Biochemist: The target is a MutT/Nudix family protein from Geomicrobium.

Target sequence: MSQQKVTAYITREYAGETQLLTLTSEDTNWAGVEVPGGTVDPGETLEQALYREIAEESGICKNQLTLVKYLGHNTYQSRTTQEIMIRHNYHLIFTGDSKHVFTHSVESNDIDHGWLYHYEWKTIYNKHVIKLADKLQPGLVELYKLL

Starting minibinder: LLDLPKRLRLLVRYRDGRERTIDIDLRDVDVNIMHGPDGSTSLFVFFRDDDGDDNFVAPFFDDDDDDDDYDNYDSVFFFDDDVEEVLSAEFFDD

The predicted pose of the binder on its target:
């Protein structure tokens, strides 16, 4: 059995630098540094799930985003459930206004409702890949090829 | 359902210029297979962090791409602060 996920690598241009939107969570702080994403619901397209997860987790709306490119997918096996995970990775550009750091309370119909995410725009340097949670690292490597 | 061989042997070059063979038991690590939008495949190897072993950030690309077999990967990444490049990778069983 497999489960499909979507992941958003959201960048912006700020003060002449390209920055990546990252998050940490006090409720799941063992997960490391992450980016927005989550499980594709039954009946959703990948893009529908992508924008829904971004909005739920960050409050960023579709009209503040431009979808730039599909970055491919990575597969891996859950240690505990033996489920195969298929993670689809997307590059988007943020076109709104945002503070360098902000907090968002998750708005969902699931158990993560009310979880608190701490967001930061991290500068991308060409020769140093930002360290993300393991499952999110492959998609970021693909993004770096484009920068 | 990832049907990988049990072992992976890497030849790596460290940032100080030394080369070393690293033998990895794939049953003891986390593996991601990345399917890039260009049709490439890459293997990402992540060491489990349950004993405080090395975590690092340094993507490495296998420059030796003479293999046309889709059972082999175009690139292998593992992260170690001291490693600059993965020079070769070979799957094998015990």
């Amino acid at each position: 059995m497999s489960q499909q996920k979507v992941t958003a690598y959201i960048t912006r241009e700020y003060a002449g630098e390209t920055q990546l939107l990252t998050l940490t969570s006090e409720d799941t702080n063992w997960a490391g540094v992450e980016v927005p994403g989550g499980t594709v619901d039954p009946g959703e397209t990948l893009e529908q799930a992508l924008y829904r997860e971004i909005a739920e987790e960050s409050g960023i709306c579709k009209n503040q985003l431009t979808l730039v490119k599909y970055l491919g997918h990575n597969t891996y096996q859950s240690r505990t459930t033996q489920e195969i995970m298929i993670r689809h990775n997307y590059h988007l550009i943020f076109t709104g206004d945002s503070k360098h750091v902000f907090t968002h309370s998750v708005e969902s119909n699931d158990i993560d409702h009310g979880w608190l995410y701490h967001y930061e725009w991290k500068t991308i340097y060409n020769k140093h890949v930002i360290k993300l949670a393991d499952k999110l690292q492959p998609g970021l490597v693909e993004l770096y090829k484009l920068l | 359902l990832l049907d990988l061989p049990k072992r992976l042997r890497l030849l790596v070059r460290y940032r100080d210029g030394r080369e070393r063979t690293i033998d990895i038991d794939l049953r003891d690590v986390d593996v991601n297979i990345m399917h890039g939008p260009d049709g490439s495949t890459s293997l990402f190897v992540f060491f489990r962090d349950d004993d405080g072993d090395d975590n690092f950030v340094a993507p490495f690309f296998d420059d030796d791409d003479d293999d046309d077999d889709y059972d082999n990967y175009d690139s292998v990444f593992f992260f170690d602060d001291d490693v600059e490049e993965v020079l070769s990778a070979e799957f094998f069983d015990d």

Structural biologist: All structures and changes in binding here are predicted, not measured.

Biochemist: The first trial mutates the binder: L to V at position 2, I to V at 33 and F to L at 44. Claim: it binds about as well as the reference, our best design so far. True or false?

Structural biologist: False; predicted binding is worse, so the starting design stays. V2 loses the target's Y76, though binder L1 picks it up. L44 keeps target P138 but loses V141, suggesting that leucine covers less of this hydrophobic patch.

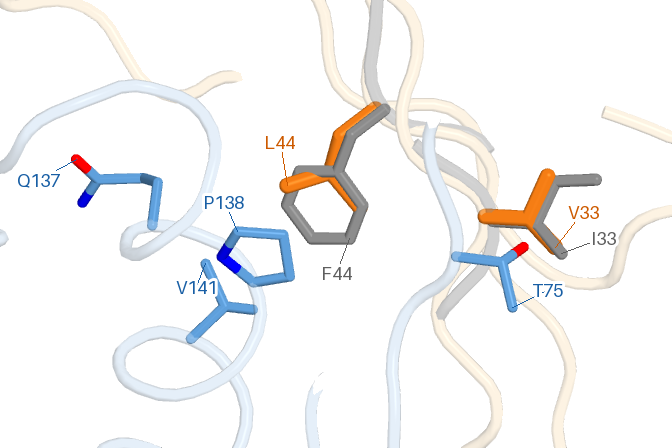
I to V at 33 and F to L at 44 near target T75, P138 and V141, with old side chains gray, new ones orange and target residues blue. The close-ups each come from a single predicted structure, whose polar contacts are dashed; the discussion ignores those that don't recur across predictions.

Biochemist: Are H to Y at position 35, G to H at 36 and F to Y at 61 likely to hurt?

Structural biologist: No, predicted binding stays about the same, and the reference stands. The pose shifts: Y35 keeps the backbone hydrogen bond to target H73, and H36 bonds to target E142, but Y61 leaves target V141. Gains and losses may cancel.

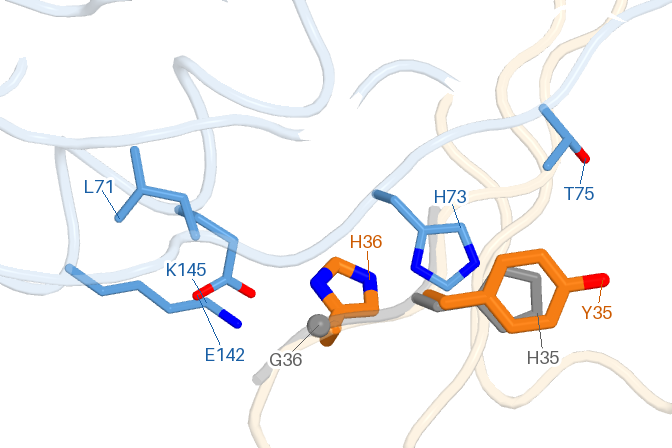
H to Y at 35 and G to H at 36, with target H73, T75 and E142.

Biochemist: Tell me whether F to M at position 44, F to W at 46 and F to I at 61 affect binding.

Structural biologist: They seem to: predicted binding weakens, so we drop them. W46 keeps the target's D134 and Q137, but positions 44 and 61 both lose its V141, plausibly uncovering a hydrophobic surface.

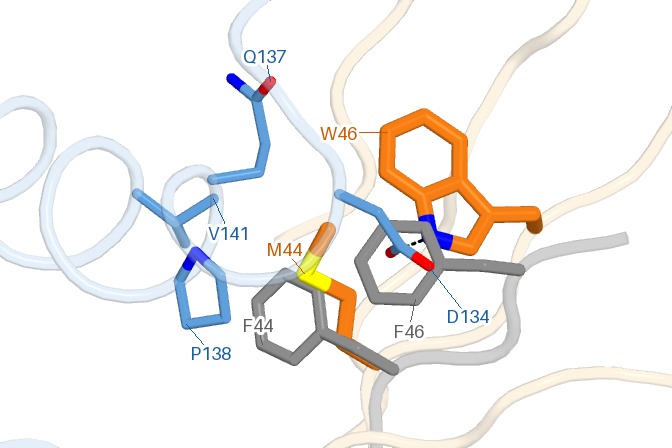
F to M at 44 and F to W at 46, with target D134, Q137, P138 and V141.

Biochemist: Do D to W at position 30, I to Y at 33 and H to S at 35 weaken or strengthen the grip?

Structural biologist: Neither, in the prediction, so none is kept. W30 trades a salt bridge with target R79 for broad packing on the target's loop and helix. Positions 33 and 35 still pair with the target's strand through their backbones, which may explain their tolerance.

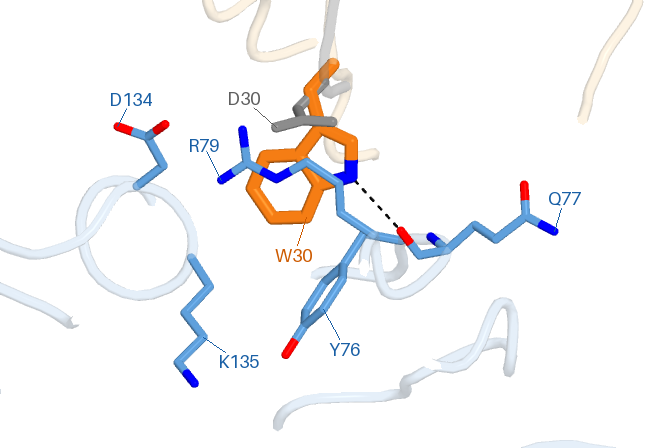
D to W at 30, with target Y76, R79, D134 and K135.

Biochemist: Would L to P at position 2, N to Q at 32 and P to V at 59 bind better or worse?

Structural biologist: Better, as modelled; this becomes the reference. Q32 retains the hydrogen bond to target N74, while positions 2 and 59 lose their contacts. Elsewhere, binder F56, F60 and F79 gain the target's Q137, K145 and V129, respectively. The benefit may be indirect.

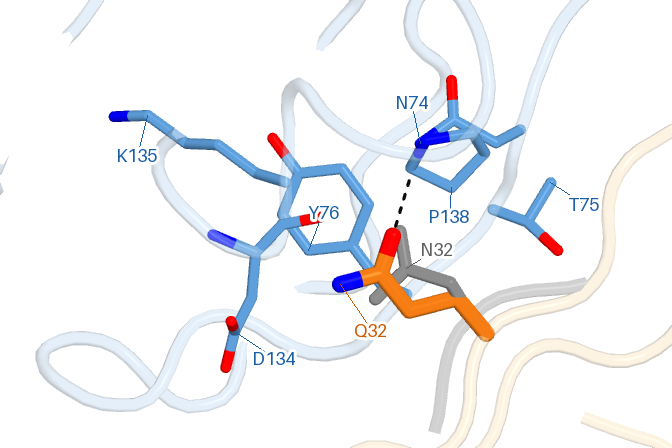
N to Q at 32, with target N74, Y76 and P138.

Biochemist: What would you expect from M to L at position 34, H to Q at 35, P to M at 37 and F to K at 46?

Structural biologist: Expect roughly unchanged binding, and the same reference. L34 touches less of the target's strand, but M37 adds a backbone bond to its L71. K46 swaps some packing for a salt bridge with target D134, perhaps a fair exchange.

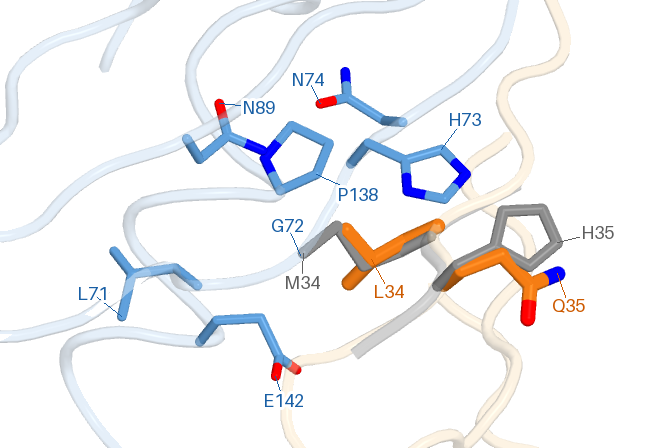
M to L at 34 and H to Q at 35, with target H73, N74, P138 and E142.

Biochemist: Claim: Q to N at position 32, G to Q at 36, F to M at 44 and D to E at 81 leave binding about equal. True or false?

Structural biologist: False; predicted binding is far worse, so they are discarded. N32 still bonds to target N74, M44 holds target P138 and V141, and Q36 and E81 add contacts. Binder P37 loses target L71, but that hardly explains such a drop.

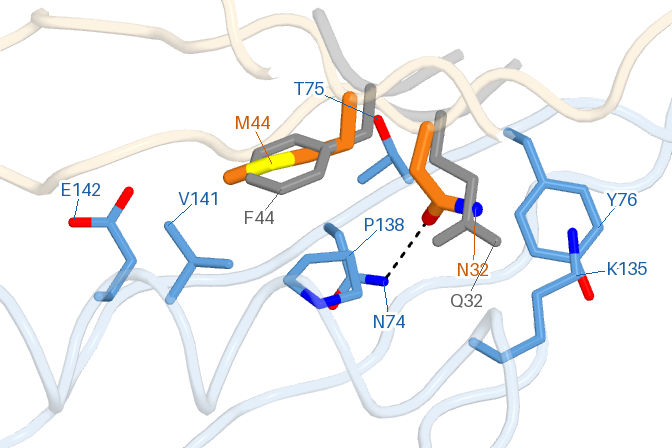
Q to N at 32 and F to M at 44, with target N74, P138 and V141.

Biochemist: Are L to F at position 1, Q to E at 32, H to Y at 35 and F to W at 79 likely to hurt?

Structural biologist: Yes, the prediction is worse, and we keep the reference. E32 preserves the bond to target N74 but brings negative charge toward an acidic helix, and binder D38 now nears target E142. Repulsion might outweigh W79's new bond to the backbone of target V129.

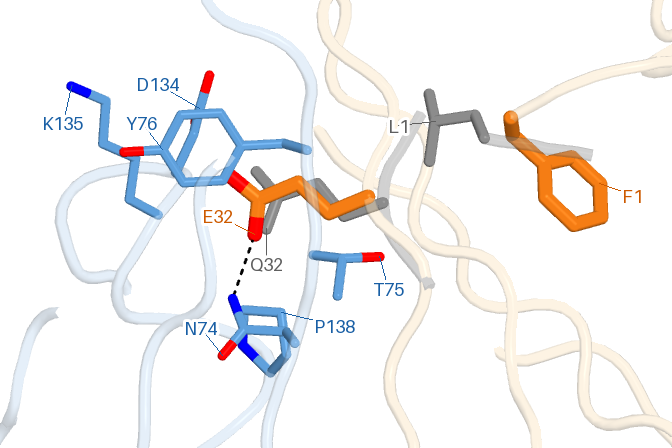
Q to E at 32 and L to F at 1, with target N74, Y76 and D134.

Biochemist: Tell me whether D to Y at position 30, M to Q at 34, H to W at 35 and P to Y at 37 affect binding.

Structural biologist: They seem to: predicted binding weakens greatly, so none stays. Y30 gives up the salt bridge to target R79, though tryptophan did so harmlessly. Q34 loses target G72 and H73, as leucine did, but also puts a polar amide against target P138, a possible cost.

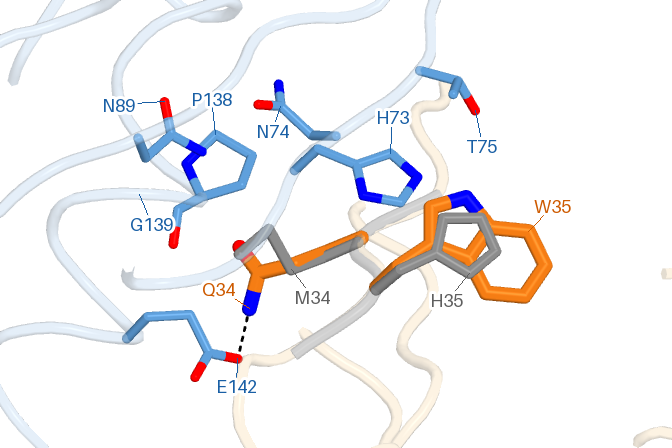
M to Q at 34 and H to W at 35, with target H73, N74, P138 and E142.

Biochemist: Do L to A at position 1, D to N at 30, F to A at 44 and F to I at 46 weaken or strengthen the grip?

Structural biologist: They weaken it sharply in the prediction and are rejected. No reliable pose emerges. Removing both rings that cover the target's helix around P138 is a plausible cause.

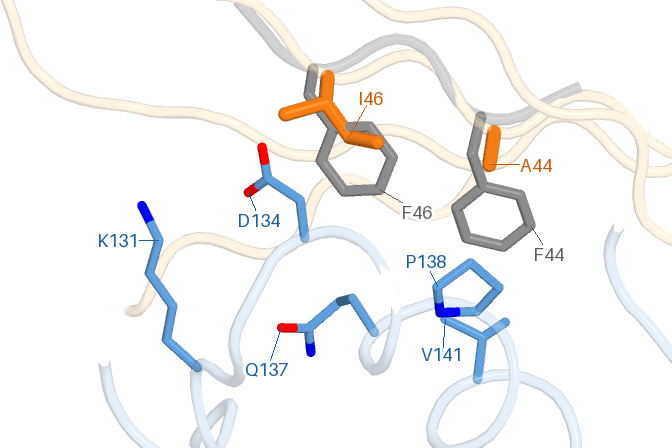
F to I at 46 and F to A at 44, with target D134, Q137, P138 and V141.

Biochemist: Would I to V at position 33, D to G at 65 and D to N at 80 bind better or worse?

Structural biologist: Neither; predictions are about level, so the reference holds. Position 33 bonds to target T75 through its backbone, which valine preserves, and the other two have no stable target contact before or after.

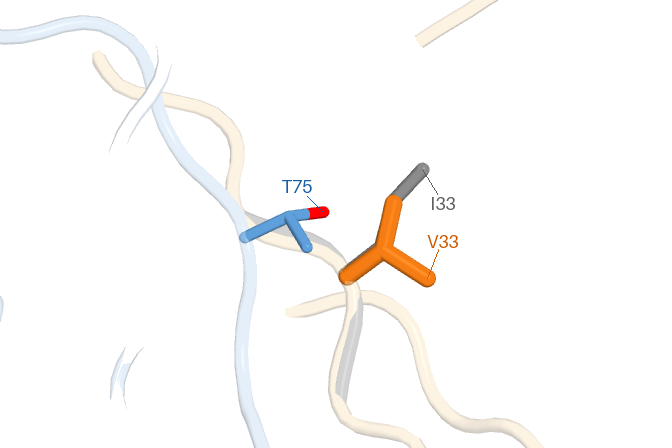
I to V at 33, with target T75.

Biochemist: What would you expect from D to N at position 30, Q to N at 32, G to N at 36 and F to R at 77?

Structural biologist: Expect stronger binding; this is the new reference. Aspartate 30 paired with target R79 but sat near the like charge of target D134. Neutral N30 hydrogen-bonds to both, probably easing repulsion. N32 regains target P138, while N36 and R77 only graze the target. Both N30 and N32 also appeared in much weaker variants, so neither earns sole credit.

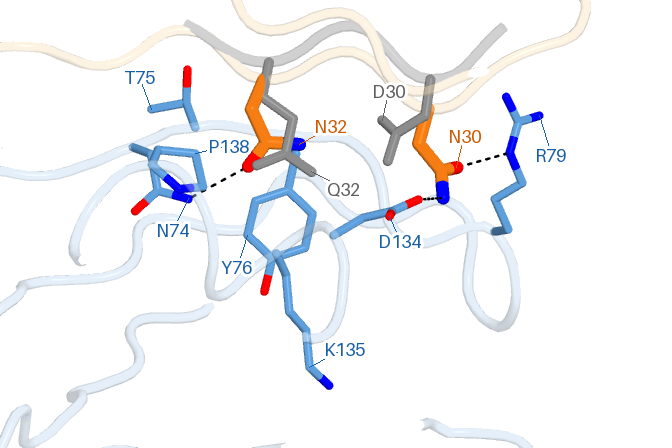
Q to N at 32 and D to N at 30, with target N74, R79, D134 and P138.

Biochemist: Claim: P to H at position 37, F to L at 60 and F to L at 79 leave binding about equal. True or false?

Structural biologist: False; modelled binding is worse, so we discard them. H37 gains a backbone bond to target L71 but loses Y70 and G72. The smaller leucines largely give up the target's K145 and V141, suggesting that the rings' reach matters.

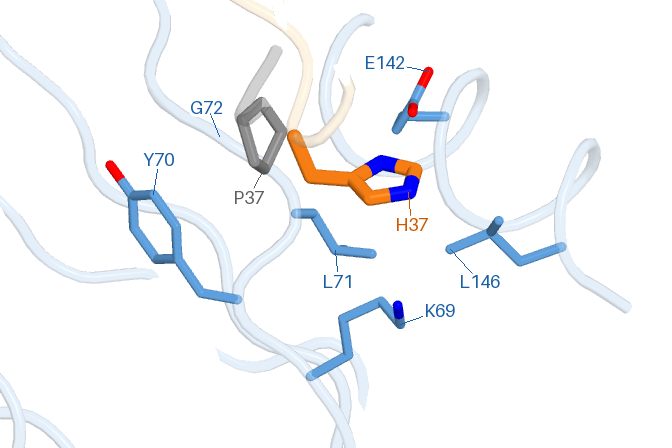
P to H at 37, with target K69, Y70, L71 and G72.

Biochemist: Are N to R at position 32, F to L at 46, D to E at 54 and F to Y at 56 likely to hurt?

Structural biologist: Yes, badly, by the prediction; the reference stays. The pose is too uncertain to read. Arginine may be too large for N32's place beside target N74, and leucine may cover the target's helix less well than F46.

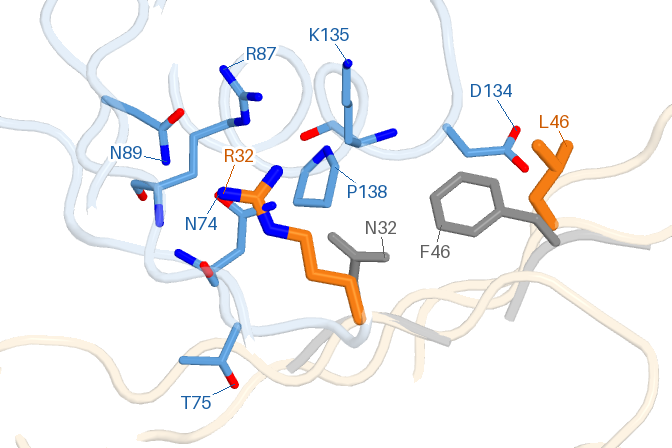
N to R at 32 and F to L at 46, overlaid on the earlier pose, with target N74, D134 and P138.

Biochemist: Tell me whether D to Y at position 54, F to K at 56, R to H at 77 and F to V at 79 affect binding.

Structural biologist: They seem to: predicted binding falls steeply, with no trustworthy pose, so none is kept. Binder F56 and F79 both covered target V141, and lysine at 56 might also repel target K131.

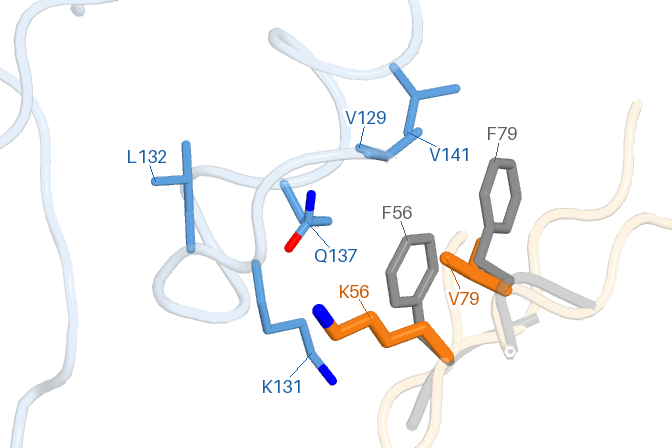
F to K at 56 and F to V at 79, overlaid on the earlier pose, with target V129, K131 and V141.

Biochemist: Do V to Q at position 29, H to Y at 35 and F to Y at 56 weaken or strengthen the grip?

Structural biologist: Neither; the computed grip and the reference are unchanged. Positions 29 and 35 keep their backbone bonds. Y56 loses target V141 but hydrogen-bonds to target Q137, perhaps compensating.

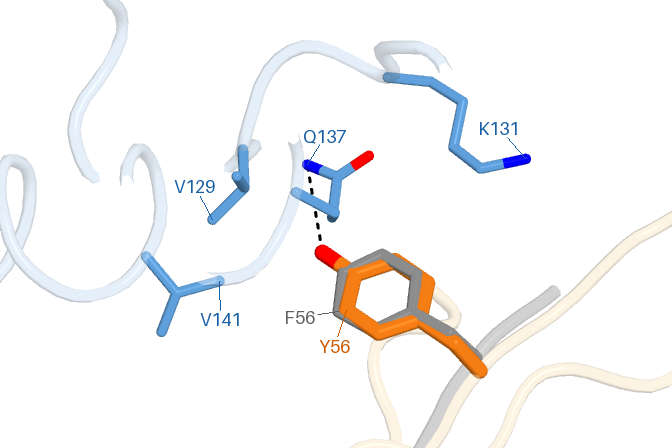
F to Y at 56, with target K131, Q137 and V141.

Biochemist: Would M to Y at position 34, H to I at 35 and F to I at 46 bind better or worse?

Structural biologist: Far worse, as predicted, so they are dropped. There is no dependable pose. Binder M34 fits between the target's strand and helix, where rigid tyrosine may crowd, and position 46 again loses its ring.

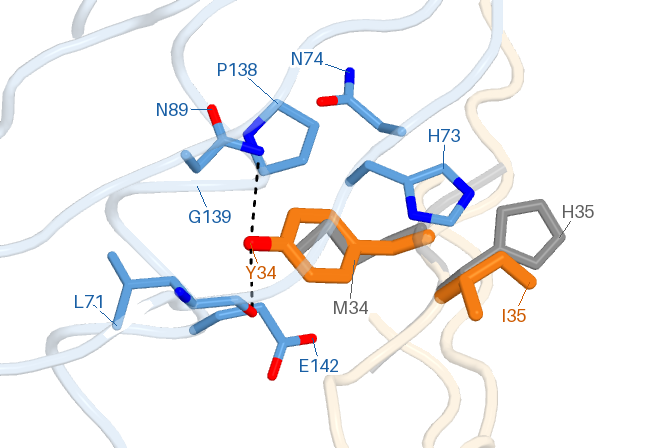
M to Y at 34 and H to I at 35, with target H73, N74, P138 and E142.

Biochemist: What would you expect from R to K at position 27, N to L at 32 and R to K at 77?

Structural biologist: Expect weaker binding; the reference stands. Both arginines only brushed the target. L32 still packs against its Y76 and P138 but cannot hydrogen-bond to N74, the likelier loss.

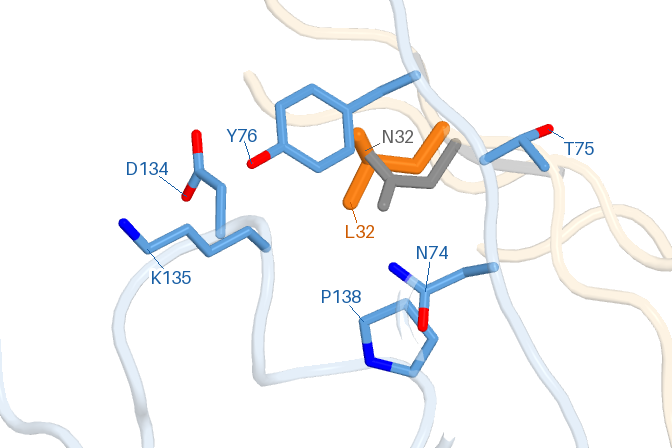
N to L at 32, with target N74, Y76 and P138.

Biochemist: Which design is best overall, and what does this target want?

Structural biologist: The one from trial 12, predicted to bind far better than the start. It carries P2, N30, N36, V59 and R77, with N32 restored.

Final sequence: LPDLPKRLRLLVRYRDGRERTIDIDLRDVNVNIMHNPDGSTSLFVFFRDDDGDDNFVAVFFDDDDDDDDYDNYDSVRFFDDDVEEVLSAEFFDD

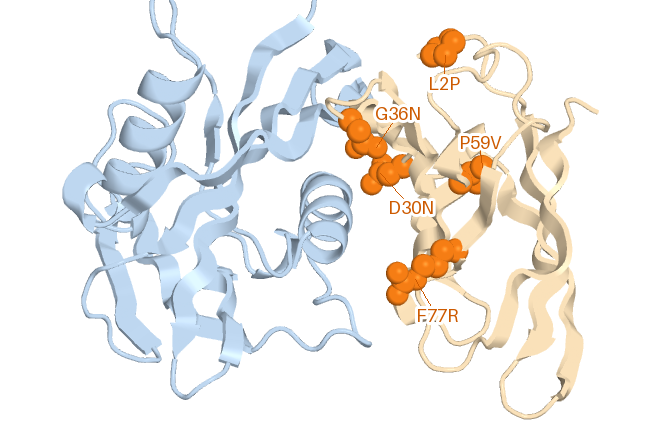
The whole final complex, with the target pale blue, the binder pale orange and side chains that differ from the start as orange spheres.

Structural biologist: Although mutations always came in groups, the predictions favor a binder strand whose positions 33 and 35 pair with the target's T75 and H73, with some freedom in their side chains. They favor neutral amides at 30, between target R79 and D134, and at 32, against target N74. Position 34 suits methionine or leucine beside target P138. Phenylalanines at 44, 46, 56, 60 and 79 cover the target's helix and nearby V129, though K46 and Y56 are tolerated in variants where they add polar bonds.

The predictions argue against replacing those rings with aliphatic side chains, putting charge or leucine at 32, or placing glutamine or tyrosine at 34.